Interviewer: The target is a DUF3830 family protein from Oscillospiraceae, possibly a single domain, with this sequence: MRKIKIEFPKARITVYATVLEDKFPELADEFWEKIKEPMECEAHNTLSTGDYVQCRPIPPYHVPKYVGDQSNPLGGSDVPALCDCVNGDIAWSGWYFALTYGPCTEPLPNMGPIMAKVDPEYLDEFHRGGMDCWNHTYLYHELATVIFSRGEEA

The starting design is a 91-residue minibinder: HSEEEEKRRLVDIVQSSLEKLRRRLYKEEGYDAYVLHRAIKRFIVDFYHAIRKSDDPEEVFEELFEEFAEEIGLEDPEEAMEMAMEEIFGR

Folding the sequences together gives this model.
């Protein structure tokens, strides 16, 4: 199974996630192609609604023409609410990854379907990486980045 | 900026300790995840700002932990404080 390598450079944390190959294989192939080279992203953590961060590429990609319907790109039932996501859930929005790194309280929809899950042995480090992004963004007022690349198969 | 790096490292240590406590309280004692999440975020913000003005981070931690324990309704705040102080400061 394909692995996503996720790095939090300022926290000096590296974790691995396993792609969910069966649900949306074409969408998985899309982000797999985009991380053929490392994708460096800026972290856009939610302030207070939960442990959730949108990781937008640097430099920003064009807004994709569209992935699905404008109002519901991949169907409503395929995109979970944030409050139903758990630490390690990785969503793909069609052009960026969104990470759930701990509890979320909002019933708002995630930015896309869950396409990968952080491997269980890395969940604590993944949580700390997300918290480090929050600290840099809201305590230190400095850019936090997250890097996505192809990991080796375990 | 060396001094700032030490403060940020201390914030990381404190945050890690509080996150361990949160996981235990949530999983084993049924505390509300939302209440714990917000209380820890507030603690970390207050802690960082206070240690920039104080040379006694242990005293800052103790004062803020008392408020945190009250906010979340912690049943044994003295024991929890003692364990956290040992983990963070070696006391």
């Amino acid at each position: 199974m394909r692995k996503i390598k996720i790095e939090f450079p300022k926290a000096r944390i590296t974790v691995y996630a396993t792609v969910l190959e069966d649900k949306f294989p074409e969408l998985a192939d899309e982000f797999w192609e985009k991380i053929k080279e490392p994708m460096e992203c800026e972290a856009h953590n939610t302030l207070s609604t939960g442990d959730y961060v949108q990781c937008r590429p640097i430099p920003p990609y064009h807004v994709p023409k569209y992935v699905g319907d404008q109002s519901n790109p991949l169907g409503g039932s395929d995109v979970p609410a944030l409050c139903d996501c758990v630490n390690g859930d990785i969503a793909w929005s069609g052009w960026y990854f969104a990470l759930t790194y701990g509890p979320c309280t909002e019933p708002l929809p995630n930015m896309g379907p869950i396409m990968a899950k952080v491997d269980p042995e890395y969940l604590d480090e993944f949580h700390r990486g997300g918290m480090d992004c929050w600290n840099h963004t809201y305590l230190y007022h400095e850019l936090a980045t997250v890097i996505f690349s192809r990991g080796e198969e375990a | 900026h060396s001094e700032e790096e030490e403060k940020r490292r201390l914030v990381d240590i404190v945050q890690s300790s509080l996150e361990k406590l949160r996981r235990r309280l949530y999983k084993e004692e049924g505390y509300d995840a939302y209440v714990l999440h917000r209380a820890i975020k507030r603690f970390i913000v207050d802690f960082y700002h206070a240690i920039r003005k104080s040379d006694d981070p242990e005293e800052v931690f103790e004062e803020l932990f008392e408020e945190f324990a009250e906010e979340i309704g912690l049943e044994d705040p003295e024991e929890a404080m003692e364990m956290a102080m040992e983990e963070i400061f070696g006391r």

How does it sit?

Designer: Its first two helices lie against the target's helical stretch from H127 to Y140 and the loops bearing D51, P103 and T105. Every structure and binding effect here is computed, not measured. Each trial alters the best design so far, called the parent.

Interviewer: The first trial pairs H37M with Y48Q. Binder H37 touches the target's G50 and hydrogen-bonds to D51, while Y48 rests on L139 and Y140. How would it fare?

Designer: Likely worse than the parent, which stays. The model cannot place it reliably. Losing either the hydrogen bond or the aromatic packing could be responsible.

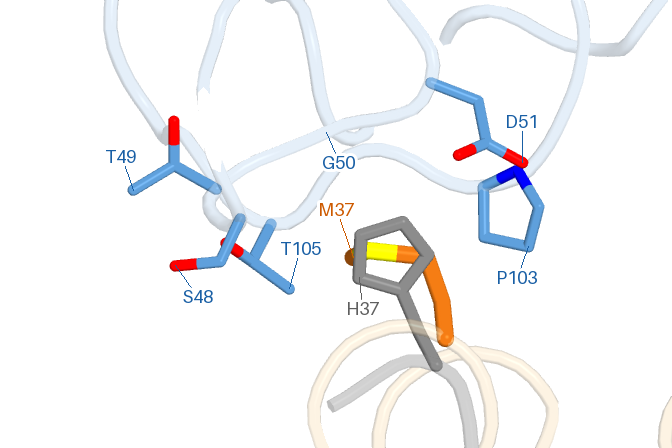
H37M near target G50, D51, P103 and T105, with the old side chain gray, the new one orange and target residues blue. Throughout, dashed lines are the polar contacts of just the one model drawn; the discussion ignores those that don't recur across predictions.

Interviewer: Y34, on helix 2, leans on the target's T105. Should Y34K bind worse?

Designer: No, it is predicted to bind better, and becomes the parent. Lysine keeps the T105 contact and adds a salt bridge to target E106, probably suiting this acidic loop. Binder R22 also pairs with target D51, though binder E19 now sits near that same negative charge.

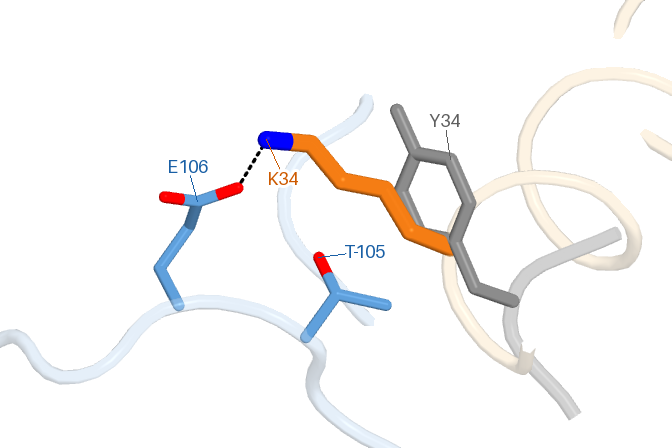
Y34K beside target T105 and E106.

Interviewer: R8, on helix 1, lies against target Y140 and pairs with E142. Does R8K weaken the interaction?

Designer: Yes, sharply, in the prediction. Lysine keeps both contacts, so they don't explain it. Elsewhere, binder R22 loses D51 and P103 while R23 finds target D124. Perhaps arginine's longer reach and flat tip hold the helix in position.

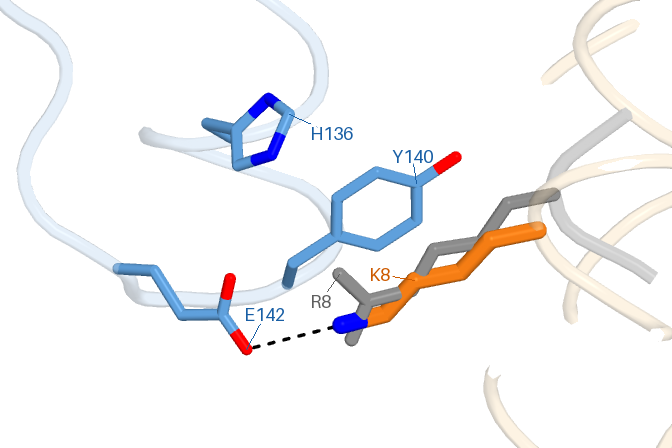
R8K with target H136, Y140 and E142.

Interviewer: K41, on helix 2, forms a salt bridge with target D51 and touches W134. Should K41W be avoided?

Designer: Yes, predicted binding drops steeply. Tryptophan touches target L47, S48 and W134 but gives up the charge, and its rigid bulk may fit poorly where a slender chain lay.

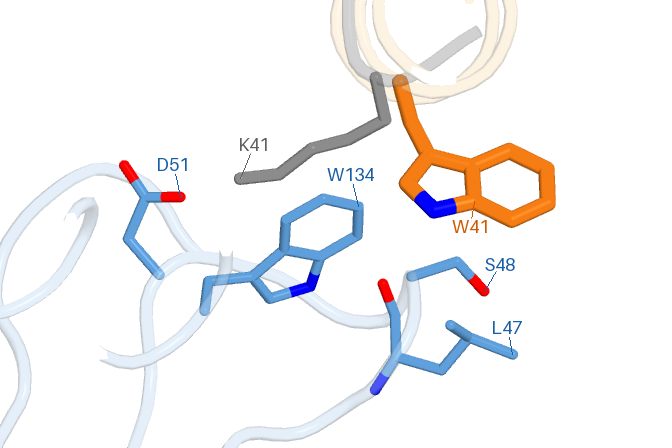
K41W among target L47, S48, D51 and W134.

Interviewer: Binder R22 contacts target D51 and P103, and K34 contacts T105 and E106. Would R22M with K34Y be a gain or a loss?

Designer: A predicted loss. Methionine finds no lasting contact and tyrosine keeps only T105, so both salt bridges go, although binder A33 now meets P103. Restoring the less favored tyrosine could explain this without R22M.

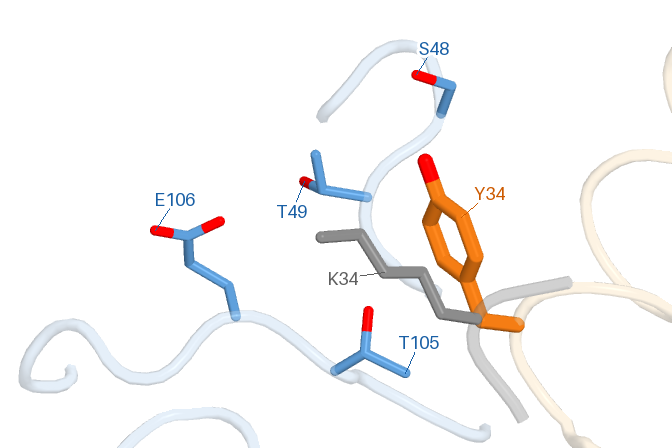
K34Y near target S48, T49, T105 and E106.

Interviewer: I44, on helix 2, only grazes target N135 and L139. What's the verdict on I44L?

Designer: No real predicted change, so the parent stays. Leucine reaches target W134, while binder E19 stops packing against H127. The position seems to tolerate a similar hydrophobic side chain.

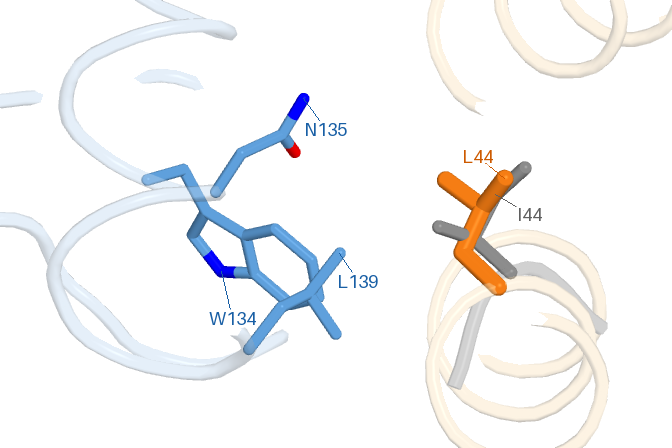
I44L with target W134, N135 and L139.

Interviewer: Back to binder R8 and its partners, Y140 and E142. How would R8Q fare?

Designer: Likely far worse, with no trustworthy placement. Glutamine cannot form the salt bridge, but charged lysine also did badly, so arginine's shape probably matters too.

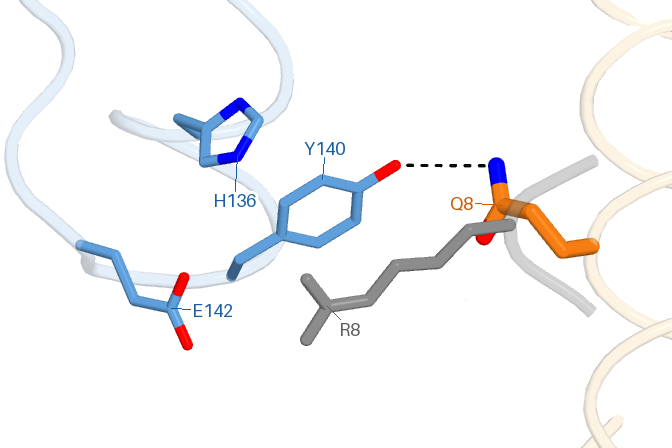
R8Q near target H136, Y140 and E142.

Interviewer: Should K34S, replacing the lysine that meets target T105 and E106, bind worse?

Designer: Yes, it is expected to. Serine, like tyrosine, touches T105 without pairing with E106, which suggests lysine's advantage is its charge.

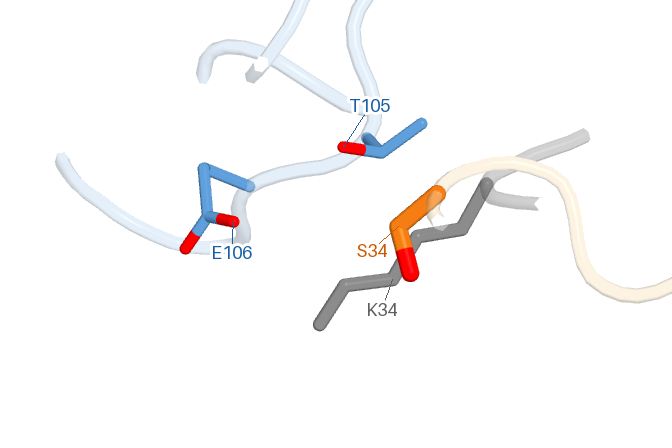
K34S beside target T105 and E106.

Interviewer: This trial combines R8K, at the Y140 and E142 contact, with E19A. Binder E19, on helix 1, packs against and hydrogen-bonds to target H127, close to D51. Does the pair weaken the interaction?

Designer: Yes, greatly, by prediction, and the binding arrangement becomes uncertain. R8K was already very costly alone, so we learn little about alanine.

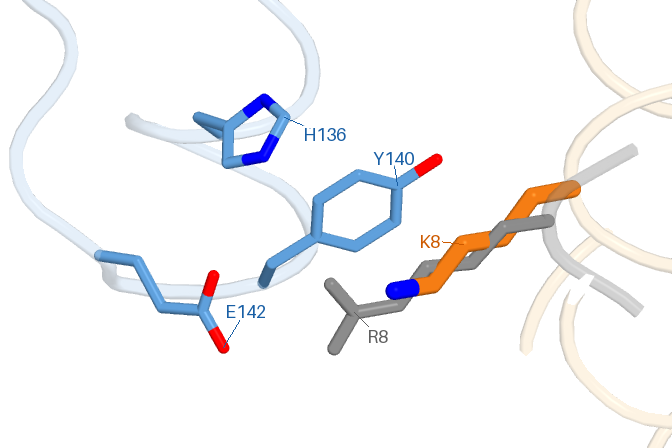
R8K alongside target H136, Y140 and E142.

Interviewer: Should E19S be avoided, given that glutamate's contacts with H127 and its nearness to D51?

Designer: No, it boosts predicted binding and is carried forward. Serine keeps the packing and hydrogen bond with H127, and probably helps by removing repulsion from D51. The gain comes even though binder K41 loses its salt bridge to D51.

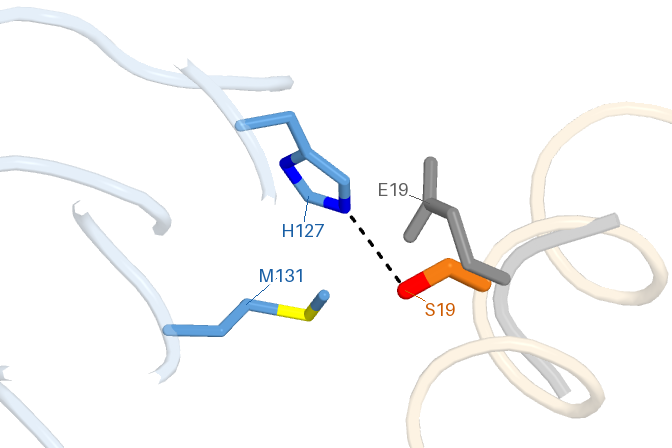
E19S with target H127 and M131.

Interviewer: Neither I13 on helix 1 nor F43 on helix 2 holds a steady contact with the target. Would I13D with F43M be a gain or a loss?

Designer: A large predicted loss. Neither replacement engages the target. Binder D12 gains a hydrogen bond to target N135, and binder V45 leaves W134. The binder's own packing may be disturbed, but neither mutation can be singled out.

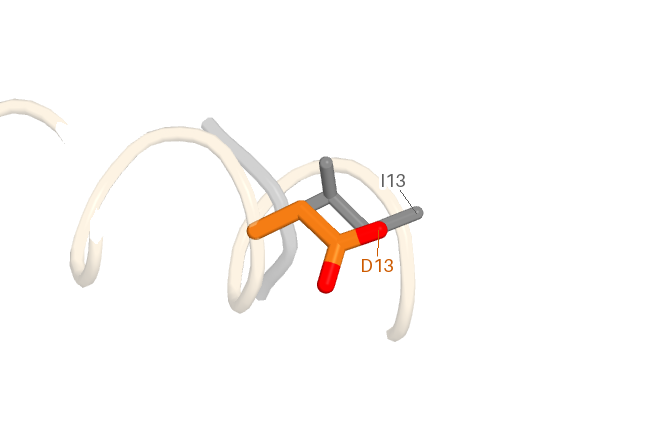
I13D, with no target residue close enough to draw.

Interviewer: What's the verdict on Y48I alone, replacing the ring that rests on target L139 and Y140?

Designer: Unfavorable: much weaker predicted binding, and no dependable pose. Isoleucine is hydrophobic too, but its short, branched chain probably cannot cover that patch as a broad ring does.

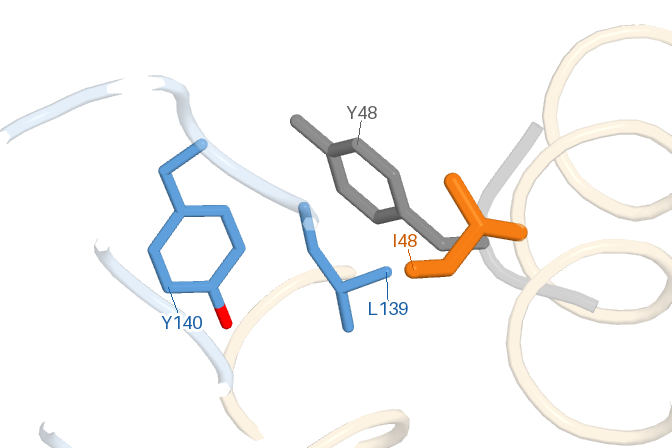
Y48I next to target L139 and Y140.

Interviewer: Q15, on helix 1, touches target M131 and hydrogen-bonds to N135. How would Q15K fare?

Designer: Likely far worse; the model settles on no convincing complex. A neutral amide can both donate and accept hydrogen bonds, whereas lysine only donates and may put a charge somewhere poorly hydrated.

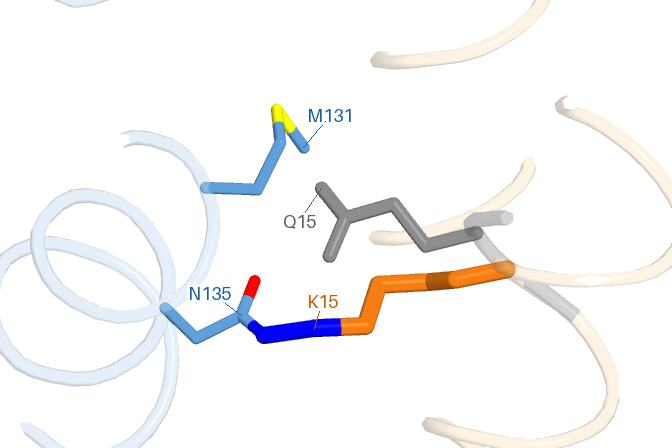
Q15K with target M131 and N135.

Interviewer: E62, on helix 3, has no consistent target contact. Should E62R bind worse?

Designer: No, it should be about the same, and is not kept. Arginine finds no partner either, so the charge reversal probably lies too far away to matter.

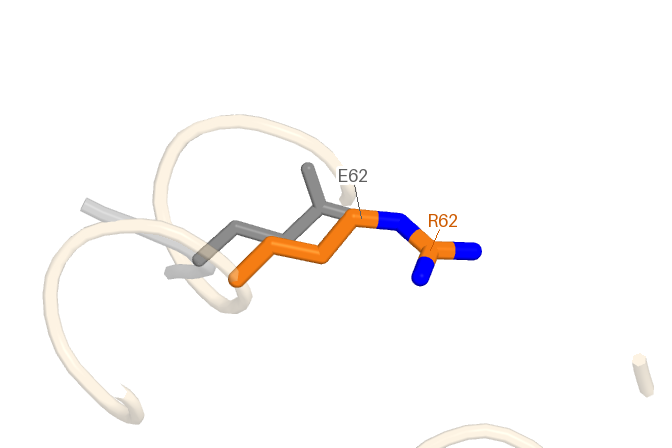
E62R, with no target residue near enough to show.

Interviewer: Now D12L with I13D, both on helix 1. Binder D12 sits near the like-charged target D132, and I13 has no regular partner. Do they weaken the interaction?

Designer: No, the modelled interaction tightens, making this the parent. Leucine packs against target R128, M131 and D132, and the new aspartate forms a salt bridge with R128. Binder S16 also hydrogen-bonds to R128 and binder E5 pairs with target R12, while V45 leaves W134. Trading repulsion for packing and a charge pair plausibly helps. Still, neither mutation is tested alone, and I13D was part of a much poorer design with F43M.

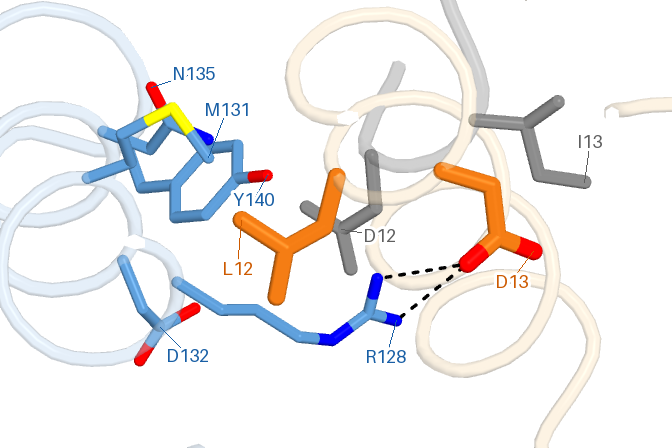
D12L and I13D near target R128, M131, D132 and N135.

Interviewer: V11, on helix 1, just brushes target N135, L139 and Y140. Should V11Y be avoided?

Designer: Yes, predicted binding falls a long way, and the placement is unreliable. There is probably too little room for a ring, so the parent stays.

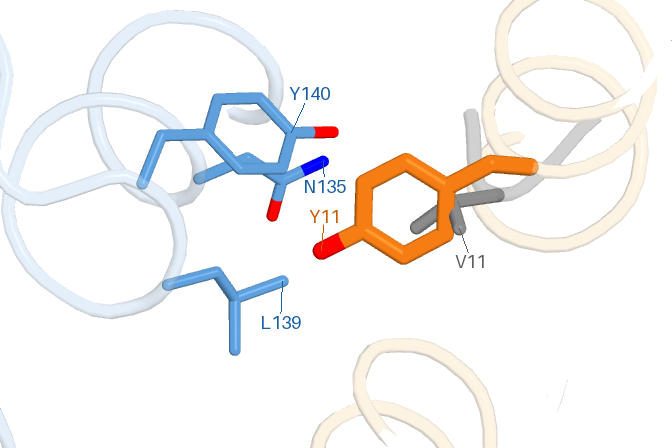
V11Y laid onto the parent's pose, with target N135, L139 and Y140.

Interviewer: Which design comes out best overall?

Designer: The one carrying D12L, I13D, E19S and Y34K. It is predicted to bind far better than the start, with a confidently modelled interface: HSEEEEKRRLVLDVQSSLSKLRRRLYKEEGYDAKVLHRAIKRFIVDFYHAIRKSDDPEEVFEELFEEFAEEIGLEDPEEAMEMAMEEIFGR

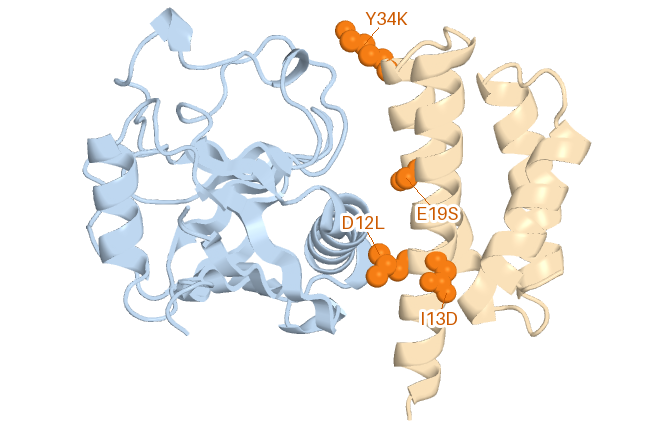
The final complex, with the target pale blue, the binder pale orange and side chains that differ from the start as orange spheres.

Interviewer: What does this target want from a binder?

Designer: On helix 1, the predictions favor arginine at 8 against target Y140 and E142, glutamine at 15 by M131 and N135, and a small, neutral hydrogen-bonding residue at 19 by H127. Leucine at 12 and aspartate at 13 are favored as a pair around target R128. On helix 2, they favor a positive charge at 34 for E106, lysine over tryptophan at 41 beside W134, and tyrosine at 48 over L139 and Y140. Binder R22 and H37 contact the target's loops and seem worth keeping, though neither is changed alone.

The predictions argue against bulky rings at 11 and 41, lysine at 8 or 15, and acidic side chains facing the target's D51 or D132. Even a swap that preserves charge or hydrophobicity can be costly where shape appears to matter, as at 8 and 48.